A binder at this site on proteasome chaperone 3 from Zygosaccharomyces has to cover a hydrophobic patch spread across two helices while accommodating a glutamine within it and charged side chains around its rim. The starting design is a helical minibinder of 66 residues. All structures and binding outcomes described here are computational predictions, and none is a measurement.

Target sequence: MYHKEFTVGFPEEVLPRAELELHSVHFNNKILLQVRCNGEMDATYEVLPRGLEPLQRPLAGFSVDDDEFSGDHMSDWQVICRLGDSNDAQLPVVCTQIGELYRRVIIPSNVDGLYQNDEIQSRGLVITMSSKMWKDNEKNFEKLIFVLGSIKQMYNS

Starting binder: DVEEEIEKIVKKIVGDNEEVKKFALRLIDIFRDDDDDDDDDEEEVVILARTFVRTYLIFEQLKKKQ

Structure prediction before any mutation:
């Protein structure tokens, strides 16, 4: 069983007095990721690749020009709220970015030895995370950058 | 030139916005492999940059709703 842990403080200018605690466990068919902030997690999302039909599902209720979506990766992911506020609009976007980091960087690096070839690698993610760290809508894009960089660094340690 | 392509994408979607350009470059650096595959990266960098700018716009729209 492959697993990683990483703990780091947020920069004071991004989220004051906050500690990010990451933990991942890799299985043959799934990767579990915990994103704790100050020891707390309260939401769970399942993040699944859509396979060969990236056009079918833009983010519901968030109608940005469909022509602009034809050239990005957001429609590649199905995000299902398993626990928490299913009406939250931010956490699904966070989850798609984490999914893209795994698809593009983590899984191809084969850190756990389970990536056998380039044909079909479709392990989904189960992400449990703090919803509270995103609530104040302050600097959430900077928080996202820091979380993504921290996940990458967890696998480089 | 990756920086020139990112600048074009940012300008097309949000106009001349140096902060969004800076954020897009930081995110792309996170997503880049440390390998030397220069030629393959340009197309994928463009798609990644669009994704990141779209993410930024979504976050900004959500701030305005609150």
């Amino acid at each position: 069983m492959y697993h990683k842990e990483f703990t780091v403080g947020f920069p004071e200018e991004v989220l004051p007095r906050a500690e990010l605690e990451l933990h991942s466990v890799h299985f043959n068919n799934k990767i579990l990721l915990q994103v704790r902030c100050n020891g707390e997690m309260d939401a769970t999302y399942e993040v699944l690749p859509r396979g060969l039909e990236p056009l079918q599902r833009p983010l519901a209720g968030f109608s940005v020009d469909d022509d602009e979506f034809s050239g990005d990766h957001m429609s590649d992911w199905q995000v299902i709220c398993r626990l928490g506020d299913s009406n939250d609009a931010q956490l699904p976007v966070v989850c798609t970015q984490i999914g893209e980091l795994y698809r593009r960087v983590i899984i191809p690096s084969n850190v756990d030895g389970l990536y056998q070839n380039d044909e079909i690698q479709s392990r989904g993610l189960v992400i449990t995370m703090s919803s509270k760290m995103w609530k104040d809508n302050e600097k959430n894009f900077e928080k996202l950058i820091f979380v993504l960089g921290s996940i990458k660094q967890m696998y480089n340690s | 030139d990756v920086e020139e392509e990112i600048e074009k994408i940012v300008k097309k979607i949000v106009g001349d916005n140096e902060e969004v350009k800076k954020f897009a470059l930081r995110l792309i650096d996170i997503f880049r492999d440390d390998d030397d595959d220069d030629d393959d990266d340009e197309e994928e960098v463009v798609i990644l940059a669009r994704t990141f700018v779209r993410t930024y716009l979504i976050f900004e729209q959500l701030k305005k709703k609150q």

The binder's second helix lies against target Phe141, Ile145 and Leu148, and its third runs past target His73, Met74, Val93 and Gln97. Substitutions are always in the binder, and the residues they contact are the target's. Each mutant is made from the running best and compared with it.

The first mutant has leucine in place of Phe23, a second-helix residue resting on target Phe141, Glu142 and Ile145. It ranks higher and becomes the running best. Leucine keeps the same partners, while binder Leu48 gains contact with His73 and binder Lys63 with Asn137. A smaller hydrophobic side chain may let the helices settle more comfortably, although binder Arg54 leaves Phe69 and binder Phe59 leaves Val93.

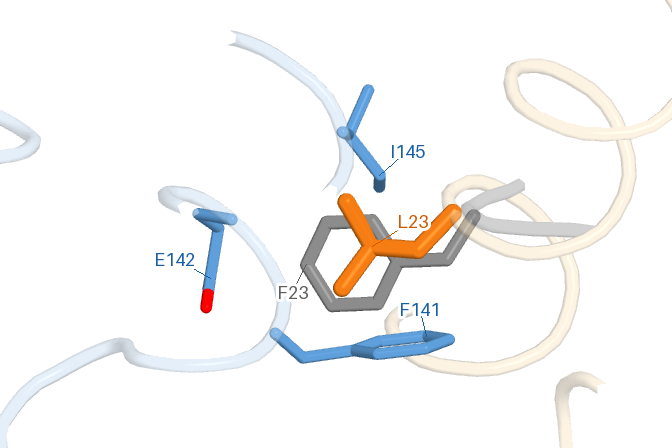
Leucine (orange) in place of Phe23 (gray), with target Phe141, Glu142 and Ile145 in blue. Each close-up shows one of several predicted models, with close polar atoms joined by dashes; the description keeps to bonds found in a majority of the models.

The next mutant combines isoleucine in place of Glu19, asparagine in place of Asp33 and glycine in place of Arg50. Glu19 lies near the like-charged Glu142, loop residue Asp33 forms a salt bridge with Lys152, and Arg50 touches Gly71. Binding is predicted to weaken, and the mutant is set aside. Ile19 finds no stable partner, and Asn33 and Gly50 only graze the target. Losing the salt bridge and putting a flexible glycine in the third helix may outweigh any relief of charge repulsion.

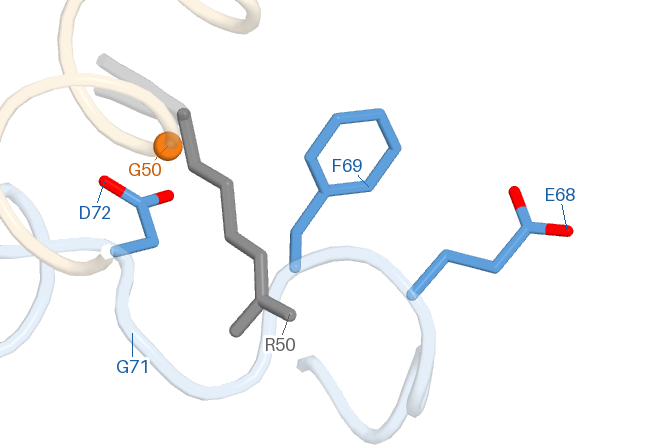
Glycine in place of Arg50, with target Glu68, Phe69, Gly71 and Asp72.

Valine in place of Lys12 comes with methionine in place of Phe52 and valine in place of Arg54. Lys12 and Arg54 form salt bridges with Glu68 and Asp72, respectively, and Phe52 lies against Gln97. This mutant ranks far lower and is dropped. It cannot be placed reliably on the target, so no contacts are available to show which change is responsible.

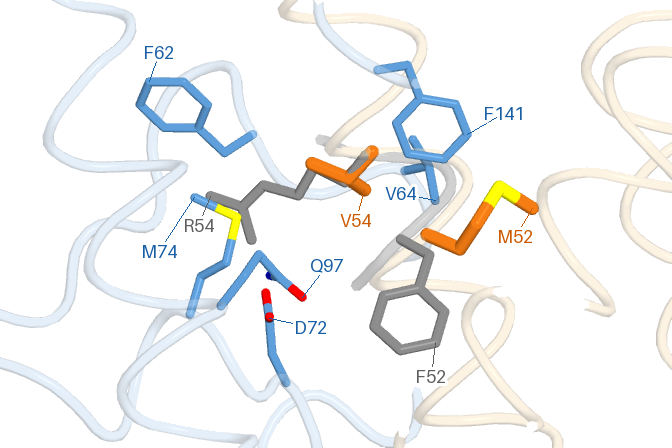
Valine in place of Arg54 and methionine in place of Phe52, with target Asp72, Met74, Gln97 and Phe141.

In the third helix, isoleucine goes in place of both Thr51 and Phe59. The threonine hydrogen-bonds to the His73 backbone and touches Met74, while the ring sits among Gln90, Asn140, Phe141 and Leu144. The pair is predicted to impair binding and is not kept. The binder shifts, leaving Ile51 brushing Gln97 and Ile59 touching only Val93. Loss of the hydroxyl, the broad aromatic surface or both is a plausible cause.

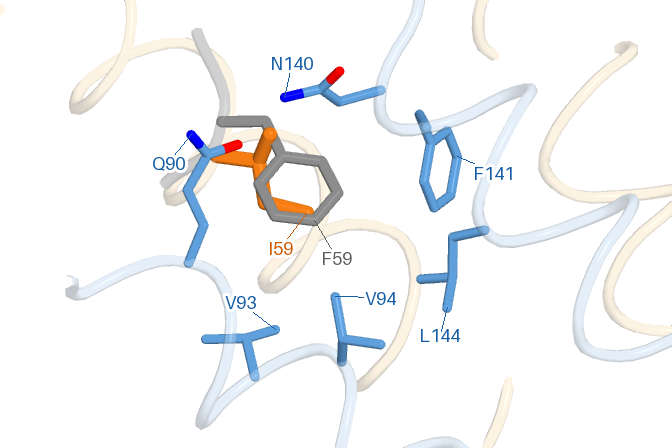
Isoleucine in place of Phe59, with target Gln90, Val93, Phe141 and Leu144.

Another mutant carries valine in place of Leu27, which touches Phe141 and Ile145, and arginine in place of Lys63, which touches Asn137. Its rank is about the same, so the running best stands. Val27 retains only Ile145, and Arg63 still meets Asn137, suggesting that position 27 need not reach Phe141.

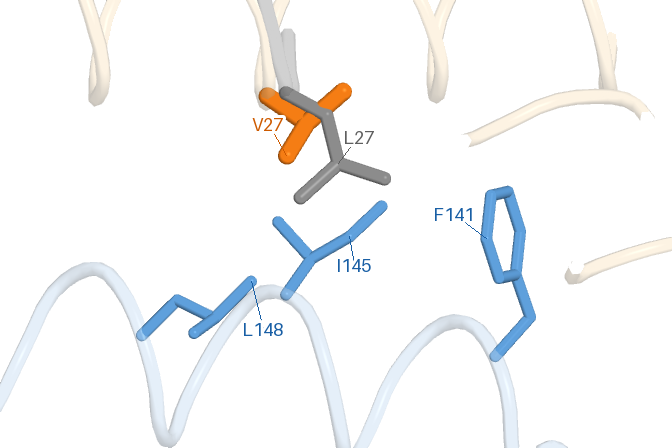
Valine in place of Leu27, with target Phe141, Ile145 and Leu148.

Alanine in place of Leu27 is then combined with glutamate in place of Ile58 and tryptophan in place of Phe59. Ile58 covers Met74 and Val93, and the other two both meet Phe141. The mutant is predicted to bind more weakly and is discarded. Ala27 and Glu58 make no lasting contact, whereas Trp59 spans Val93, Val94, Asn140, Phe141 and Leu144. A carboxylate probably suits the nonpolar surface under position 58 poorly, and the larger ring may disturb the fit, but these effects are not separated.

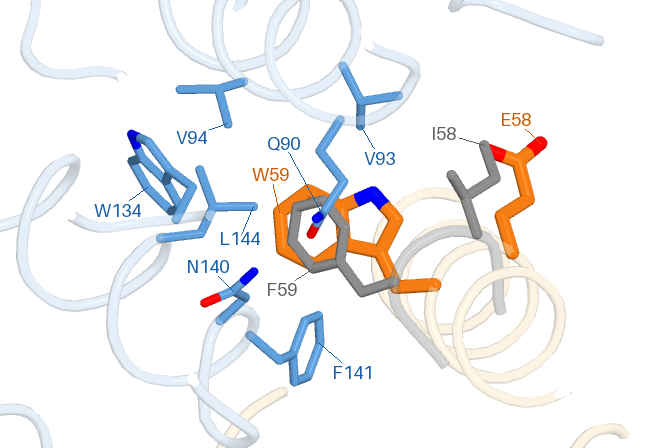
Tryptophan in place of Phe59 and glutamate in place of Ile58, with target Val93, Val94, Phe141 and Leu144.

Valine in place of Ile6 shortens a first-helix side chain that has no regular contact with the target. Predicted binding is essentially unchanged, and Ile6 stays. Valine is likewise out of contact, which probably explains the indifference.

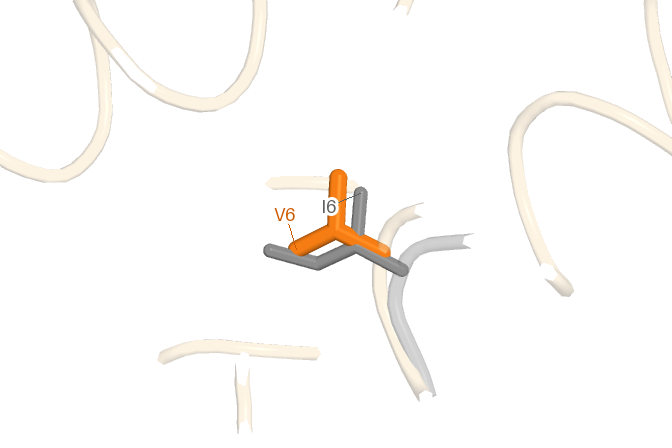
Valine in place of Ile6, with no target residue near enough to be drawn.

Valine next goes in place of both Leu23, which lies on Phe141, Glu142 and Ile145, and Leu62, which lies on Ala89 and Gln90. The result ranks lower, and both leucines remain. Val23 keeps its partners, but Val62 loses Ala89. Shorter reach and valine's weaker preference for helices could each contribute, despite a new salt bridge from binder Lys63 to Glu138.

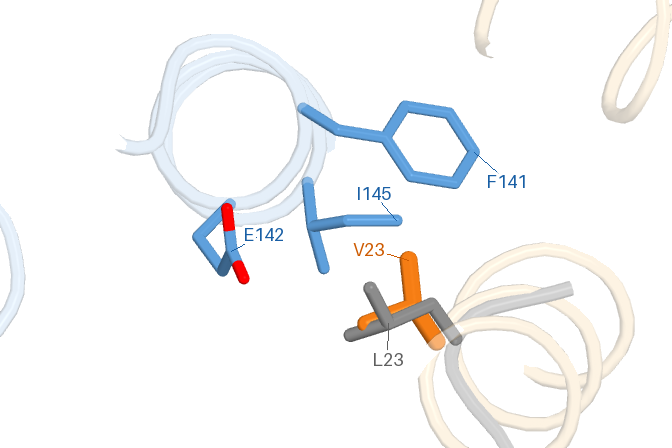
Valine in place of Leu23, with target Phe141, Glu142 and Ile145.

The following mutant has isoleucine in place of Leu23, valine in place of Ile30 and aspartate in place of Lys63. Leu23 sits on the patch around Phe141, and Lys63 meets Asn137. Ile30 covers Ile145, Leu148 and Gly149, with a backbone hydrogen bond to Lys152. Predicted binding is much weaker, and none of the substitutions is retained. No dependable bound arrangement emerges, leaving it unclear whether altered packing or the reversed charge is to blame.

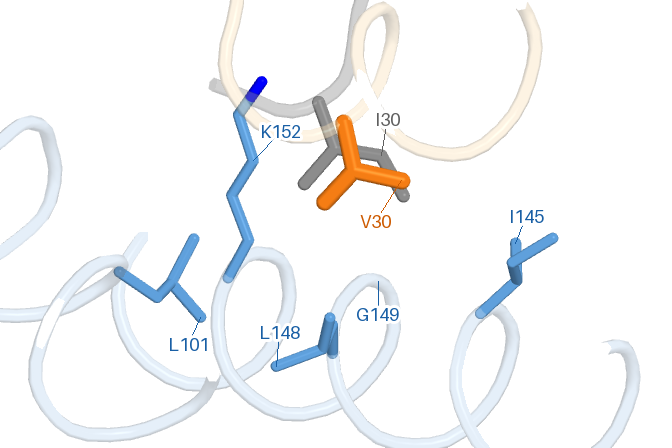
Valine in place of Ile30, with target Ile145, Leu148, Gly149 and Lys152.

Asparagine in place of Glu43 accompanies tryptophan in place of Phe59. Glu43 has no consistent partner, whereas Phe59 occupies the pocket lined by Gln90, Asn140, Phe141 and Leu144. The mutant ranks lower and is set aside. Tryptophan additionally reaches Val94 and Trp134, but binder Leu27 loses Phe141 and binder Phe31 loses Leu148. The bulkier ring seems to gain local contact at the expense of the second helix, although an effect of Asn43 cannot be excluded.

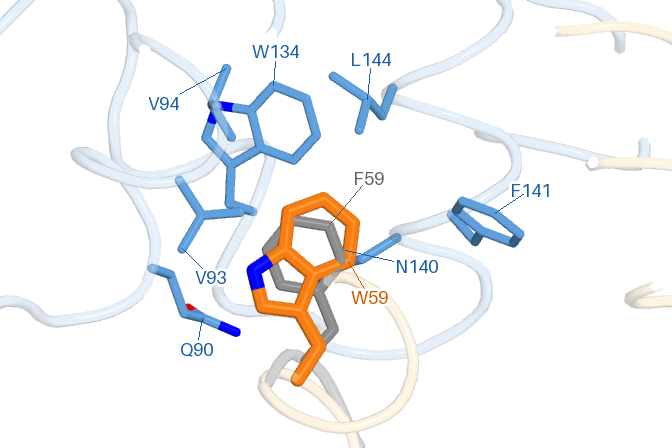
Tryptophan in place of Phe59, with target Val94, Trp134, Phe141 and Leu144.

Methionine in place of Ile13 is paired with serine in place of Thr51. Ile13 touches Phe69 from the first helix, and Thr51 engages Met74 and the His73 backbone. Together they are predicted to improve binding, and both are carried forward. Met13 has no persistent target contact, while Ser51 rests on His73 and hydrogen-bonds to both His73 and Gln97. A hydroxyl without the adjoining methyl may fit better between these polar groups, though the serine is not tested alone.

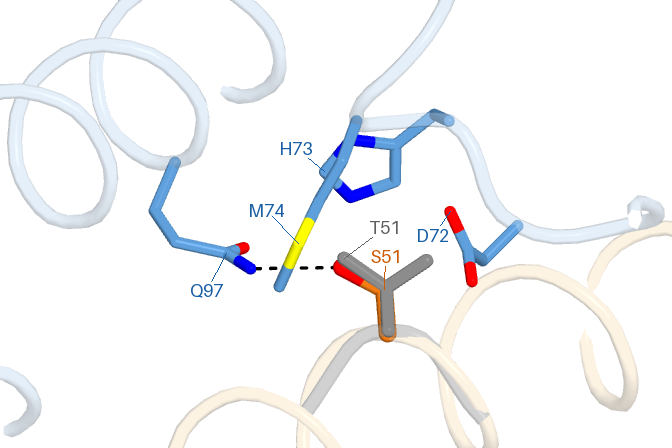
Serine in place of Thr51, with target Asp72, His73, Met74 and Gln97.

The next mutant has alanine in place of Leu27, which contacts Phe141 and Ile145, and isoleucine in place of Leu62, which contacts Ala89 and Gln90. It is predicted to bind more tightly and becomes the running best. Ala27 keeps Ile145, and Ile62 keeps both partners. Elsewhere, binder Phe52 reaches Leu148 and binder Lys63 forms a salt bridge with Glu138. The small alanine may leave its neighbours room to repack, but either substitution could account for the gain.

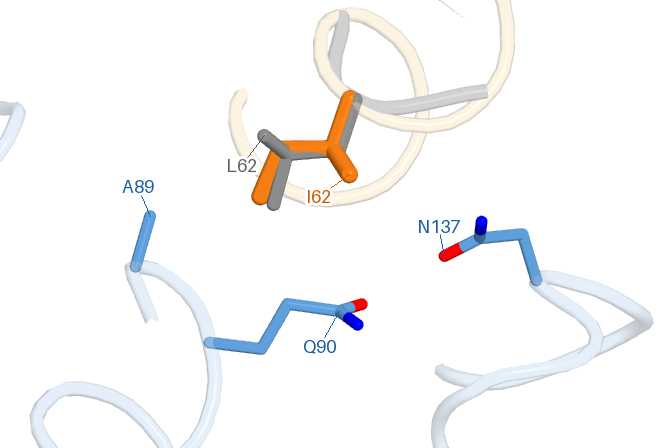
Isoleucine in place of Leu62, with target Ala89, Gln90 and Asn137.

Valine in place of Leu23, tyrosine in place of Phe31 and glutamate in place of Phe59 are introduced together. Phe31 lies against Glu100, Leu101 and Arg104, and the other two border Phe141. This mutant ranks far lower and is abandoned. Its position on the target is too uncertain to assign contacts. A charge in the largely hydrophobic pocket of residue 59 is a likely liability, to which the other changes may add.

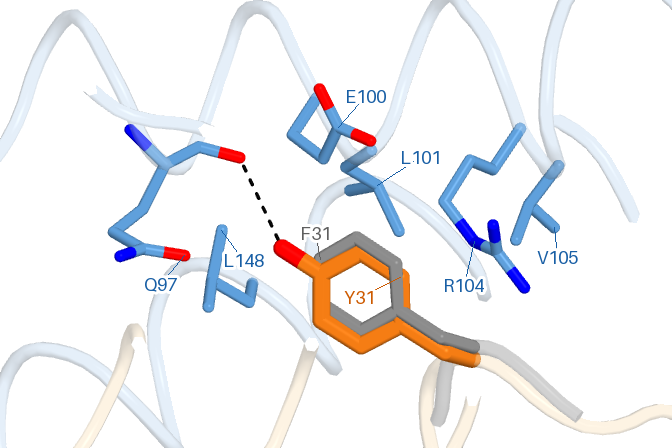
Tyrosine in place of Phe31, with target Glu100, Leu101, Arg104 and Leu148.

Leucine in place of Ile47 alters a third-helix residue lying along Gly71, Asp72 and His73. The rank hardly moves, and isoleucine is retained. Leucine keeps Gly71 and His73 but loses Asp72, so this edge of the site appears tolerant of side-chain shape.

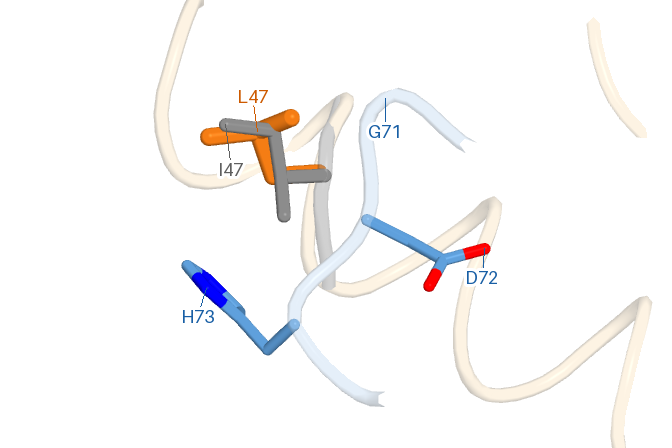
Leucine in place of Ile47, with target Gly71, Asp72 and His73.

Lysine in place of Arg26 comes with glutamine in place of both Asp33 and Arg54. Arg26 leans on Ile145, and Asp33 by now has no stable partner. Arg54 touches Met74 and forms salt bridges with target Asp65 and Asp72. Predicted binding stays about level, and the running best is unchanged. Lys26 keeps Ile145, Gln33 skims Val105, and Gln54 keeps Met74. The lost salt bridges apparently add little net benefit, perhaps because water competes for these charges.

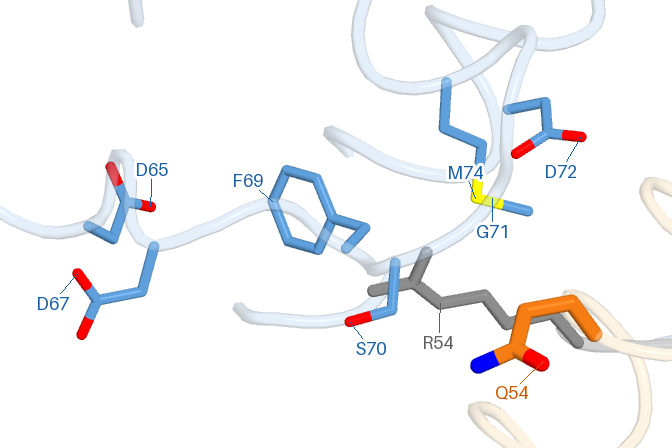
Glutamine in place of Arg54, with target Asp65, Asp72 and Met74.

Another mutant brings serine in place of Asp1, leucine in place of Phe52 and serine in place of Thr55. Asp1 makes no regular contact, and Phe52 touches Gln97, Phe141 and Leu148. Thr55 lies on Val93 and Phe141 and hydrogen-bonds to Gln97. The combination ranks higher and becomes the running best. Ser1 remains free, Leu52 only brushes Gln97 and Phe141, and Ser55 preserves the hydrogen bond. Among the other binder residues, Ser51 adds a backbone hydrogen bond to Gln97, Ile58 gains Met74, and Phe59 gains Val93. Reduced bulk may seat the third helix more closely, although no single substitution is isolated.

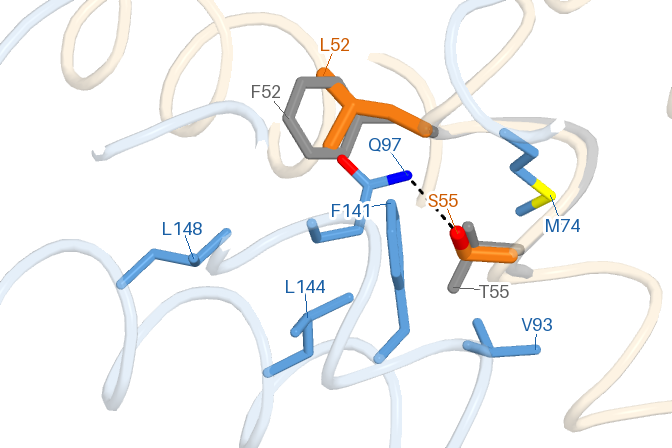
Serine in place of Thr55 and leucine in place of Phe52, with target Val93, Gln97, Phe141 and Leu148.

Alanine in place of Ser55 removes the hydroxyl that bonds to Gln97. The mutant is predicted to bind about as tightly, and serine stays. Ala55 lightly touches Met74, Val93, Gln97 and Leu144, and the backbone bond from binder Ser51 to Gln97 disappears. Small size may therefore matter more here than hydrogen bonding.

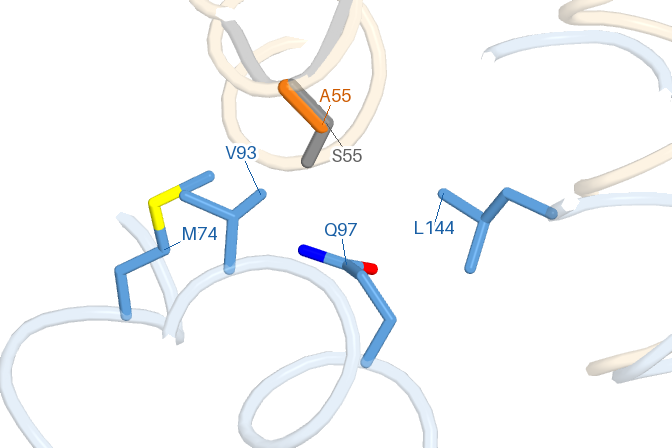
Alanine in place of Ser55, with target Met74, Val93, Gln97 and Leu144.

Lysine in place of Arg26, which rests on Ile145, is now tested alone. It leaves the rank much as it was and is not adopted. Lysine makes the same contact, presumably through the aliphatic stem that both residues possess.

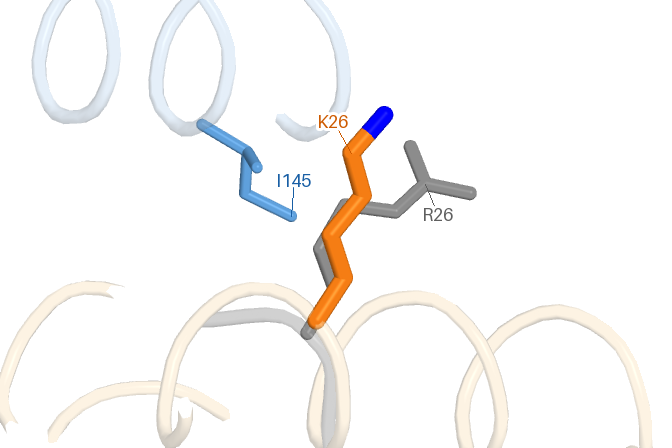
Lysine in place of Arg26, with target Ile145.

Methionine in place of Val2, which has no steady partner, accompanies tyrosine in place of Ile47, which touches Asp72 and His73. There is no appreciable change in predicted binding, and neither is kept. Met2 stays off the target, while Tyr47 hydrogen-bonds to Asp76 and lies against Arg104. These gains may be offset as binder Phe31, Leu48 and Arg54 lose contact with Arg104, His73 and Met74, respectively.

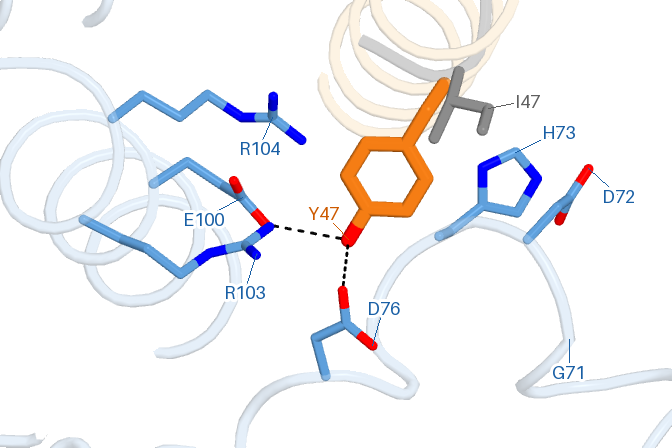
Tyrosine in place of Ile47, with target Asp72, His73, Asp76 and Arg104.

The best design overall carries Ser1, Met13, Leu23, Ala27, Ser51, Leu52, Ser55 and Ile62. It ranks far higher than the starting binder, and its interface is predicted with confidence.

Final binder: SVEEEIEKIVKKMVGDNEEVKKLALRAIDIFRDDDDDDDDDEEEVVILARSLVRSYLIFEQIKKKQ

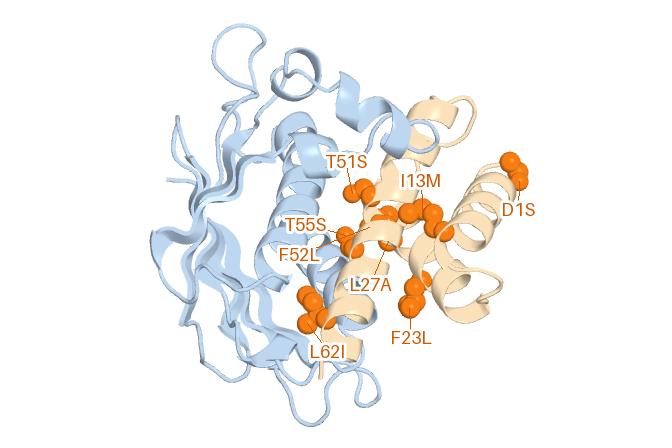
The final complex, with the target in pale blue, the binder in pale orange and the side chains that differ from the start as orange spheres.

The predictions favor a binder that covers the target's hydrophobic patch with side chains of well-matched size. On the second helix, these are Leu23 over target Phe141 and Ile145, Ile30 over Leu148, and Phe31 against Leu101 and Arg104, with alanine sufficient at position 27. On the third helix, Phe59 fills the pocket by target Val93, Phe141 and Leu144, flanked by Ile58 on Met74 and Val93 and by Ile62 on Ala89 and Gln90. Opposite target Gln97, the favored combination is compact, with serine at 51, leucine at 52, and serine or alanine at 55. Binder positions 26 and 47 are more permissive, and position 54 can do without its salt bridges when glutamine preserves the contact with Met74.

The changes to avoid are less certain, because each appears only in combination. Every mutant that replaces binder Phe59 ranks lower, whether the new side chain is smaller, larger or charged. So do those with a β-branched residue at 23, glycine at 50 or glutamate at 58. Added contacts alone do not ensure a better prediction at this site, where a bulkier side chain can gain partners while its neighbours lose theirs.